Engineer: The target is the transcriptional regulator MraZ from unclassified Lentisphaerota, possibly just one domain of it.

Target sequence: MNSNTQMTAGGRWFFGEYECAVDGQRRILLPSAWRAEKPSEDHFFLLPGRDKSLQLVPGEMFVELLQQLRRVSFADRDASRALAALGSRAQECRCDRQGRFAIGPRLLTHAGLTGRVVLVGAVTTVQLWAPEAWASVGTDDETGLDVIRNIQQQPGETLLDILRKALKS

Starting minibinder: QEISDDELIEFLIFLMQYMSMYKRSGSEVSLEDVIEEFENYLKENGFENDPEALSLIRKFVEAFRKQKQ

Predicted starting complex, target first:
Amino acid sequence: MNSNTQMTAGGRWFFGEYECAVDGQRRILLPSAWRAEKPSEDHFFLLPGRDKSLQLVPGEMFVELLQQLRRVSFADRDASRALAALGSRAQECRCDRQGRFAIGPRLLTHAGLTGRVVLVGAVTTVQLWAPEAWASVGTDDETGLDVIRNIQQQPGETLLDILRKALKS
Amino acid sequence: QEISDDELIEFLIFLMQYMSMYKRSGSEVSLEDVIEEFENYLKENGFENDPEALSLIRKFVEAFRKQKQ
């Protein structure tokens, strides 16, 4: 299936919701639907997200973000703020031969992960949640968008609304 | 109040997701509209007094746009 098969995580789409175990070495097995043909070549960065979530970002996407910030930062102190924040918070994740990756203790604590994790496809990235946290914020796209919009503002056309429209077309 | 570093990072990742989907779909979306929506988001959420974050986002979007050229 050439048109939908991706060599790297940066070209893959992540759809669906899966629940996985966190093993005794703080590792999670990436769902088979999301694994590369050769999982040990999968490279991600894991970042703290909103509402006690984690964002698992394909390595190619994260590197592109850094490159864009570096293009800005040659003469700009604002980009230095962003680079420092990213560098201090990100954890590099390389998958093993089975497609497992480890989560550092600080990120486990941030998300409250103890034994089970819910992995939610966010199209180009993956979100990781403790099951109880995921249940309390919602389990569908509309609920997730409502949480993002709850910062004392009436919902209007947000960037998420724009993305939803783009995804449906 | 000014946007926190955590919020800035979350938005930068969100914006990168948006631009990545835009590139993959082949659609043309006005970068000026994206910048305007981000400015409205900041204003609606009380971050209107963070000119450094706004400046960074504008520069980031422009740098991403130039990558296509």

Analyst: Every structure and outcome here is a model's prediction, untested by experiment.

Engineer: What does L8H do, in the binder's first helix?

Analyst: It is predicted to diminish binding. L8 rests against the target's R81 and A82, and with histidine the binder has no reliable placement. A polar ring probably suits that spot less well than leucine.

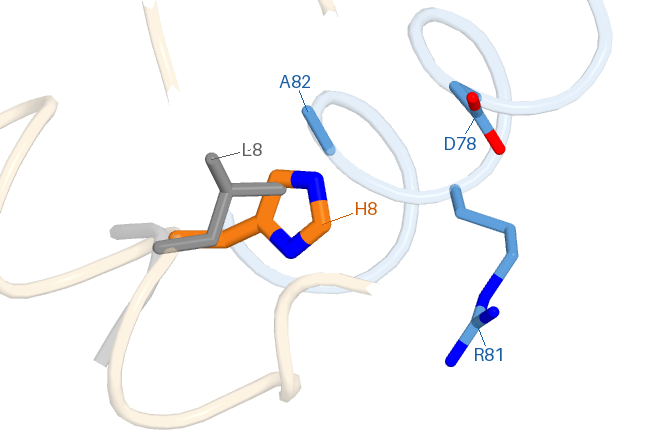
L8H beside the target's D78, R81 and A82, with the old side chain gray, the new one orange and target residues blue. Here and below, any dashes link polar atoms that lie close in one sampled model; the text counts only contacts that most of the models share.

Engineer: And R24A, further along that helix?

Analyst: The modelled interaction is about as strong as before. R24 hydrogen-bonds to the target backbone at G10 and R12 and lies against G11 and W13. Alanine only grazes W13 and the binder shifts, so those contacts seem dispensable.

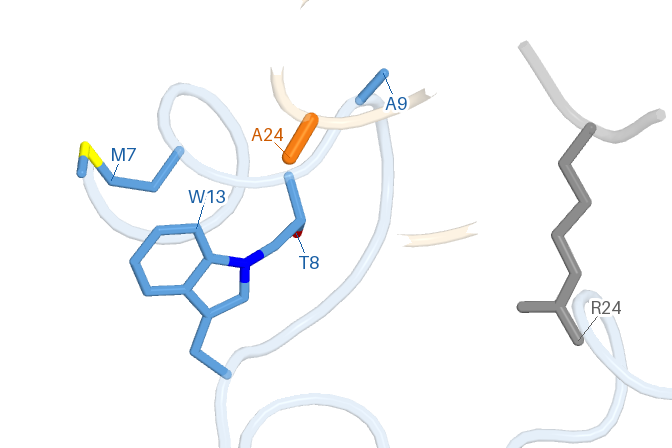
R24A near the target's M7, T8, A9 and W13, with the old binder laid onto the new pose.

Engineer: What about Q67K in the third helix?

Analyst: Predicted binding hardly moves. Hydrogen bonds to the target's E64 and Q68 give way to a salt bridge with E64. But lysine sits near the target's positive R71, and the binder's K23 loses its own bridge to E64, so the effects may cancel.

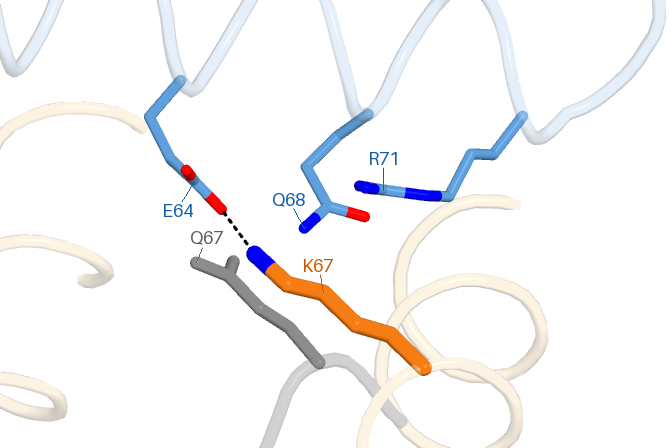
Q67K with the target's E64, Q68 and R71.

Engineer: How does E10Q fare in the first helix?

Analyst: It is expected to be a stronger binder, and becomes the best design so far. Glutamine gives up the salt bridge to the target's R50, keeps the hydrogen bond to its backbone, and adds one to the backbone of P48. Unlike glutamate, an amide can donate hydrogen bonds, which probably suits this strand. As the binder shifts, its L12 also reaches the target's A82, and its M16 reaches V57 and F62.

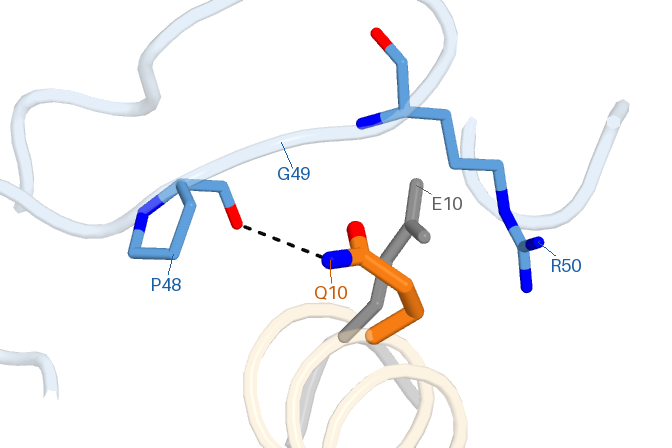
E10Q with the target's P48, G49 and R50.

Engineer: Keeping Q10, what happens with L8F/M16L/L56E/F60N?

Analyst: The modelled interaction gets much weaker, with no dependable binding arrangement. The binder's M16 and F60 had covered a hydrophobic patch around the target's L65, which asparagine would suit poorly. Glutamate at 56 could also repel the target's D78. No single change can be blamed, though.

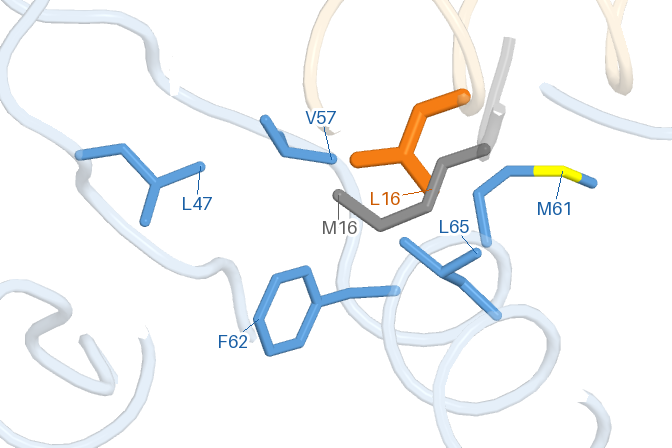
M16L among the target's L47, V57, M61, F62 and L65.

Engineer: And S4N/D6S/M16F/F64V?

Analyst: This variant is expected to be a weaker binder. Position 4 had little contact, and valine at 64 still meets the target's Q68. Serine at 6 loses the salt bridge to the target's R89, while phenylalanine at 16 keeps M61 and L65 but misses V57 and F62. A rigid ring may fit worse than flexible methionine, although the changes aren't separated.

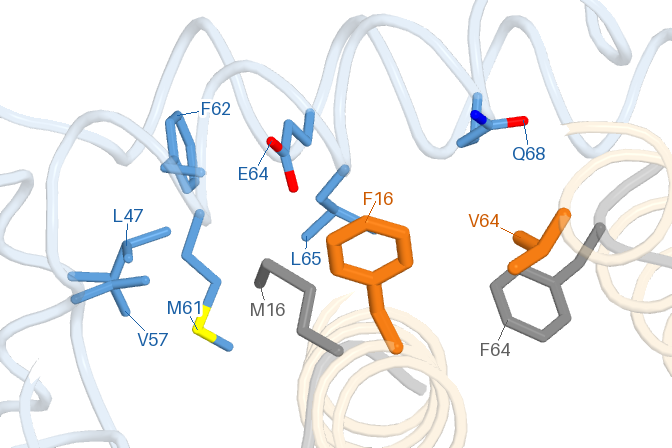
M16F/F64V with the target's V57, M61, F62, E64, L65 and Q68.

Engineer: What does K59Y do in the third helix?

Analyst: It leaves predicted binding essentially level. Lysine touches the target's V72 and forms salt bridges with D76 and D78. Tyrosine keeps V72, leans on D78 and hydrogen-bonds to its backbone, so the charge appears replaceable.

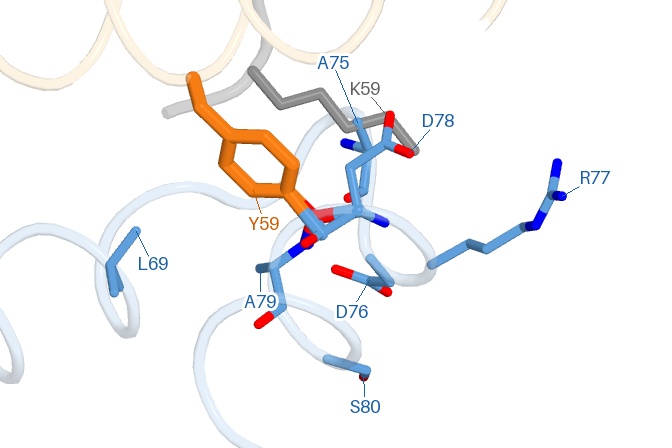
K59Y near the target's D76, R77, D78 and A79.

Engineer: How about R24P?

Analyst: The modelled interaction gets weaker. Proline loses arginine's contacts with the target's R12 and W13, and the binder's S20 slips off the target's M61. Since alanine was tolerated, the likelier cause is proline distorting the helix.

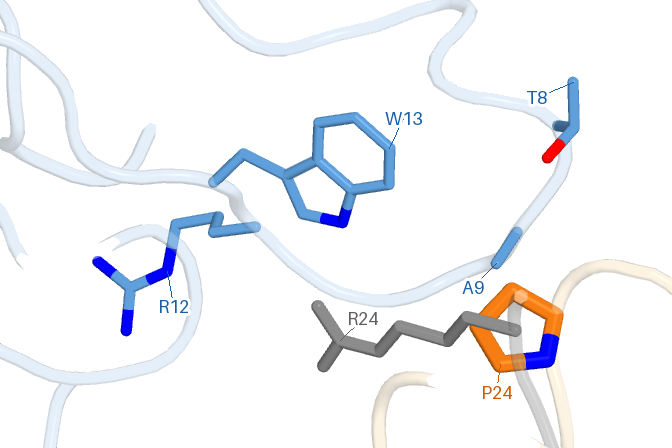
R24P near the target's T8, A9, R12 and W13.

Engineer: And F38Y, in the second helix?

Analyst: Binding is predicted to stay much the same. Phenylalanine touches the target's L167, whereas tyrosine finds no lasting partner. That contact may matter little, or a new salt bridge from the binder's E7 to the target's R50 may compensate.

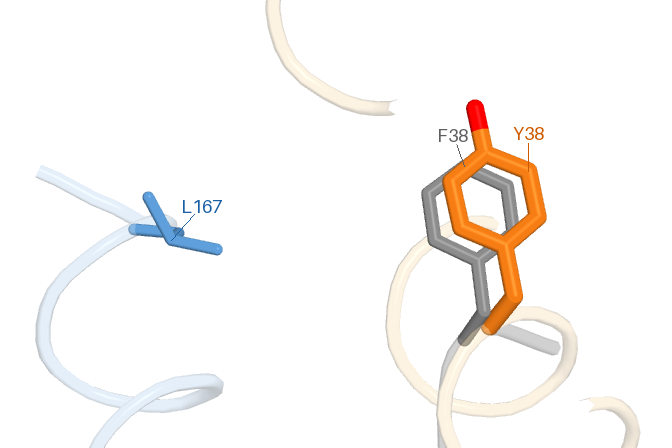
F38Y beside the target's L167.

Engineer: What comes of L8Q/Q17M/F60A/Q67E?

Analyst: It is predicted to diminish binding sharply, leaving the binder's position uncertain. Methionine cannot reproduce Q17's hydrogen bond to the target's T125, and alanine cannot span L65, Q68 and L69 as F60 does. Position 8 also turns polar, and 67 becomes acidic near the target's E64. Any of these could contribute.

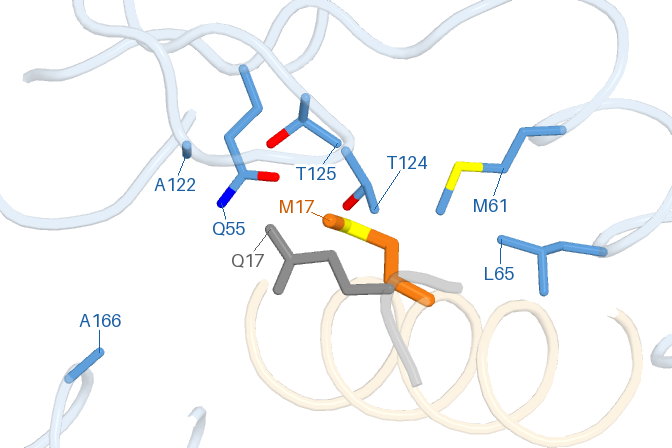
Q17M near the target's Q55, A122, T124 and T125.

Engineer: What about K59I?

Analyst: The modelled interaction gets much stronger, making this the best design so far. Isoleucine drops the salt bridges to the target's D76 and D78 and keeps only V72. The binder resettles, gaining salt bridges from its D5 and E7 to the target's R89 and R50. Tyrosine brought no benefit, so removing the charge seems insufficient. A compact hydrophobic side chain probably fits better against V72.

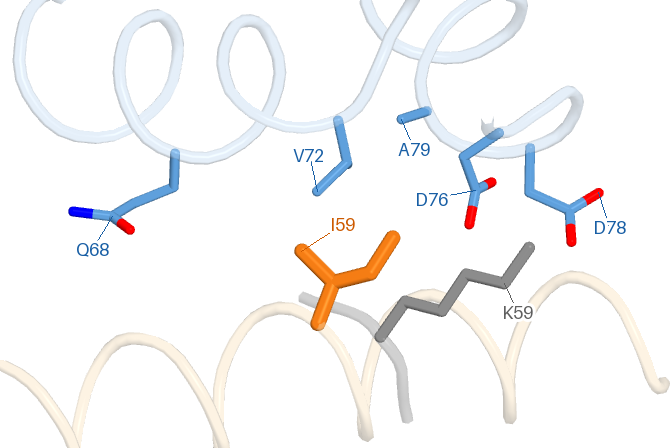
K59I with the target's V72, D76 and D78.

Engineer: With Q10 and I59 in place, what does the loop change E28K do?

Analyst: There is no appreciable difference in predicted binding. Glutamate skims the target's L167 and S169, and lysine rests on S169. Either charge seems acceptable at this edge.

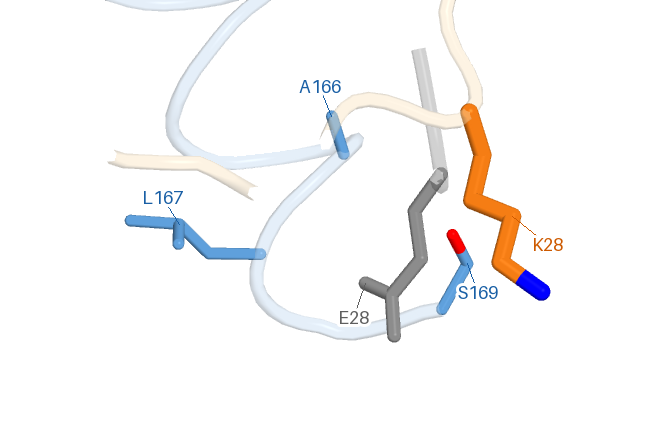
E28K near the target's A166, L167 and S169.

Engineer: And I13S/K23D/E28A/L56I?

Analyst: That is expected to be a far weaker binder, and the model cannot place it with confidence. Serine removes the bulk that I13 sets against the target's L47 and Q55. Aspartate at 23 puts a negative charge where lysine paired with the target's E64. Positions 28 and 56 made only light contact, so I suspect the first two, without proof.

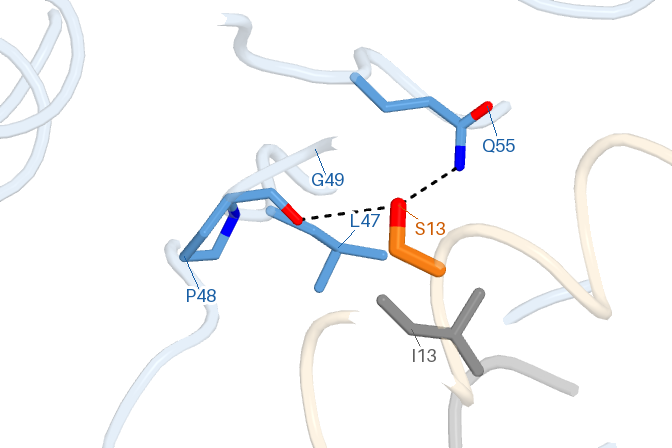
I13S with the target's L47, P48, G49 and Q55.

Engineer: What about S4V, in the loop before the first helix?

Analyst: The modelled interaction holds steady. Serine and valine both just brush the target's R81, so there is apparently little to gain or lose.

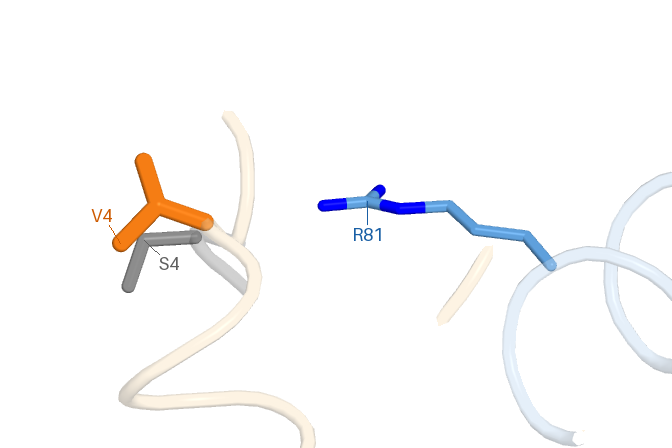
S4V beside the target's R81.

Engineer: Does R24A behave differently now that Q10 and I59 are present?

Analyst: No, predicted binding is again about unchanged. Arginine lies against the target's W13 here, and alanine makes only glancing contact with W13 and A166. The long side chain still looks optional.

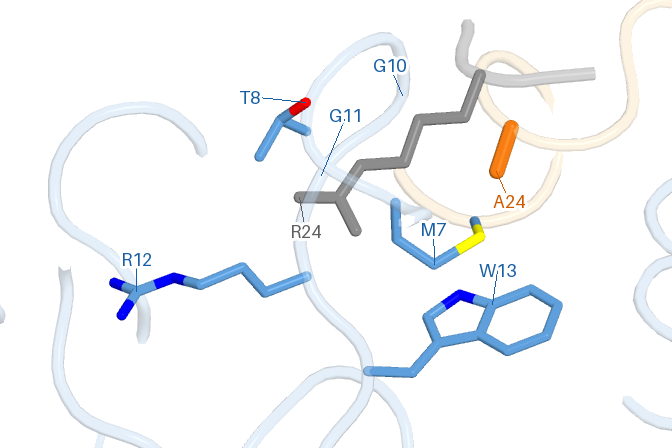
R24A near the target's G10, G11, R12 and W13.

Engineer: And D6Y/M21L/E37S/S55N?

Analyst: It is predicted to boost binding, so this becomes the best design so far. D6 hardly reached the target's R89, while tyrosine hydrogen-bonds to the backbone of D51. Leucine at 21 keeps methionine's contacts with the target's L159, I162 and L163 and adds W13 and T124. Serine at 37 removes a negative charge near the target's E157. Asparagine at 55 keeps the hydrogen bond to the target's D78 and adds D76. Each is plausible, but none can be credited alone.

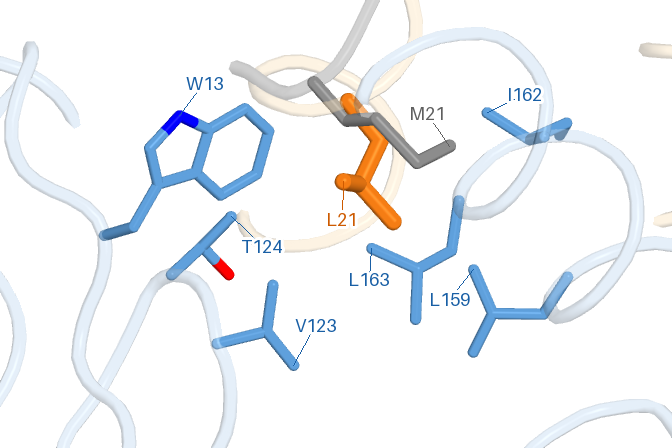
M21L among the target's W13, T124, L159, I162 and L163.

Engineer: Which design is best overall?

Analyst: That one, carrying D6Y/E10Q/M21L/E37S/S55N/K59I. It is expected to be a much stronger binder than the start, with a confidently modelled interface.

Its sequence: QEISDYELIQFLIFLMQYMSLYKRSGSEVSLEDVIESFENYLKENGFENDPEALNLIRIFVEAFRKQKQ

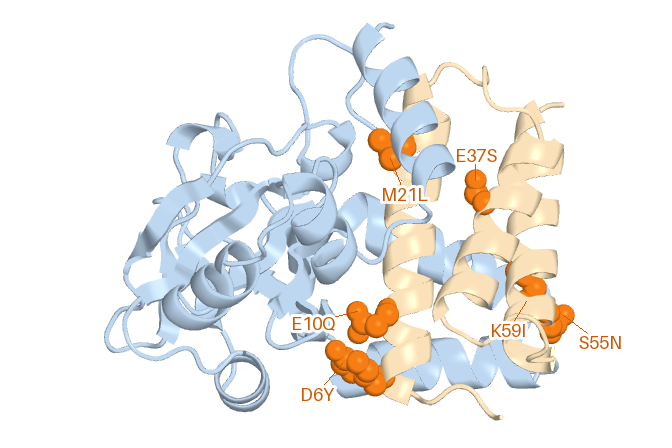
The whole final complex, with the target pale blue, the binder pale orange and side chains that differ from the start as orange spheres.

Engineer: So what does this target want from a binder?

Analyst: The predictions favor hydrophobic contact from the binder's first and third helices. That means L8 against the target's R81, I13 on L47, L12, M16 and F60 around L65, and L21 by W13 and L159. The best-isolated gains come from an amide at binder position 10, facing the target's P48 and R50 backbone, and a compact hydrophobe at 59, facing V72. Both replace salt bridges.

Around these, the binder's D5 and E7 pair with target arginines and its K23 with E64, while its Q17 and N55 hydrogen-bond to the target's T125 and acidic D76 and D78. Binder positions 4, 28, 38 and 67 tolerate the single changes tried, and 24 accepts alanine.

The predictions argue against histidine at 8 and proline at 24. Less certainly, because these changes came in groups, they disfavor replacing M16, putting small or polar residues at 13 or 60, and placing acids at 23 or 56.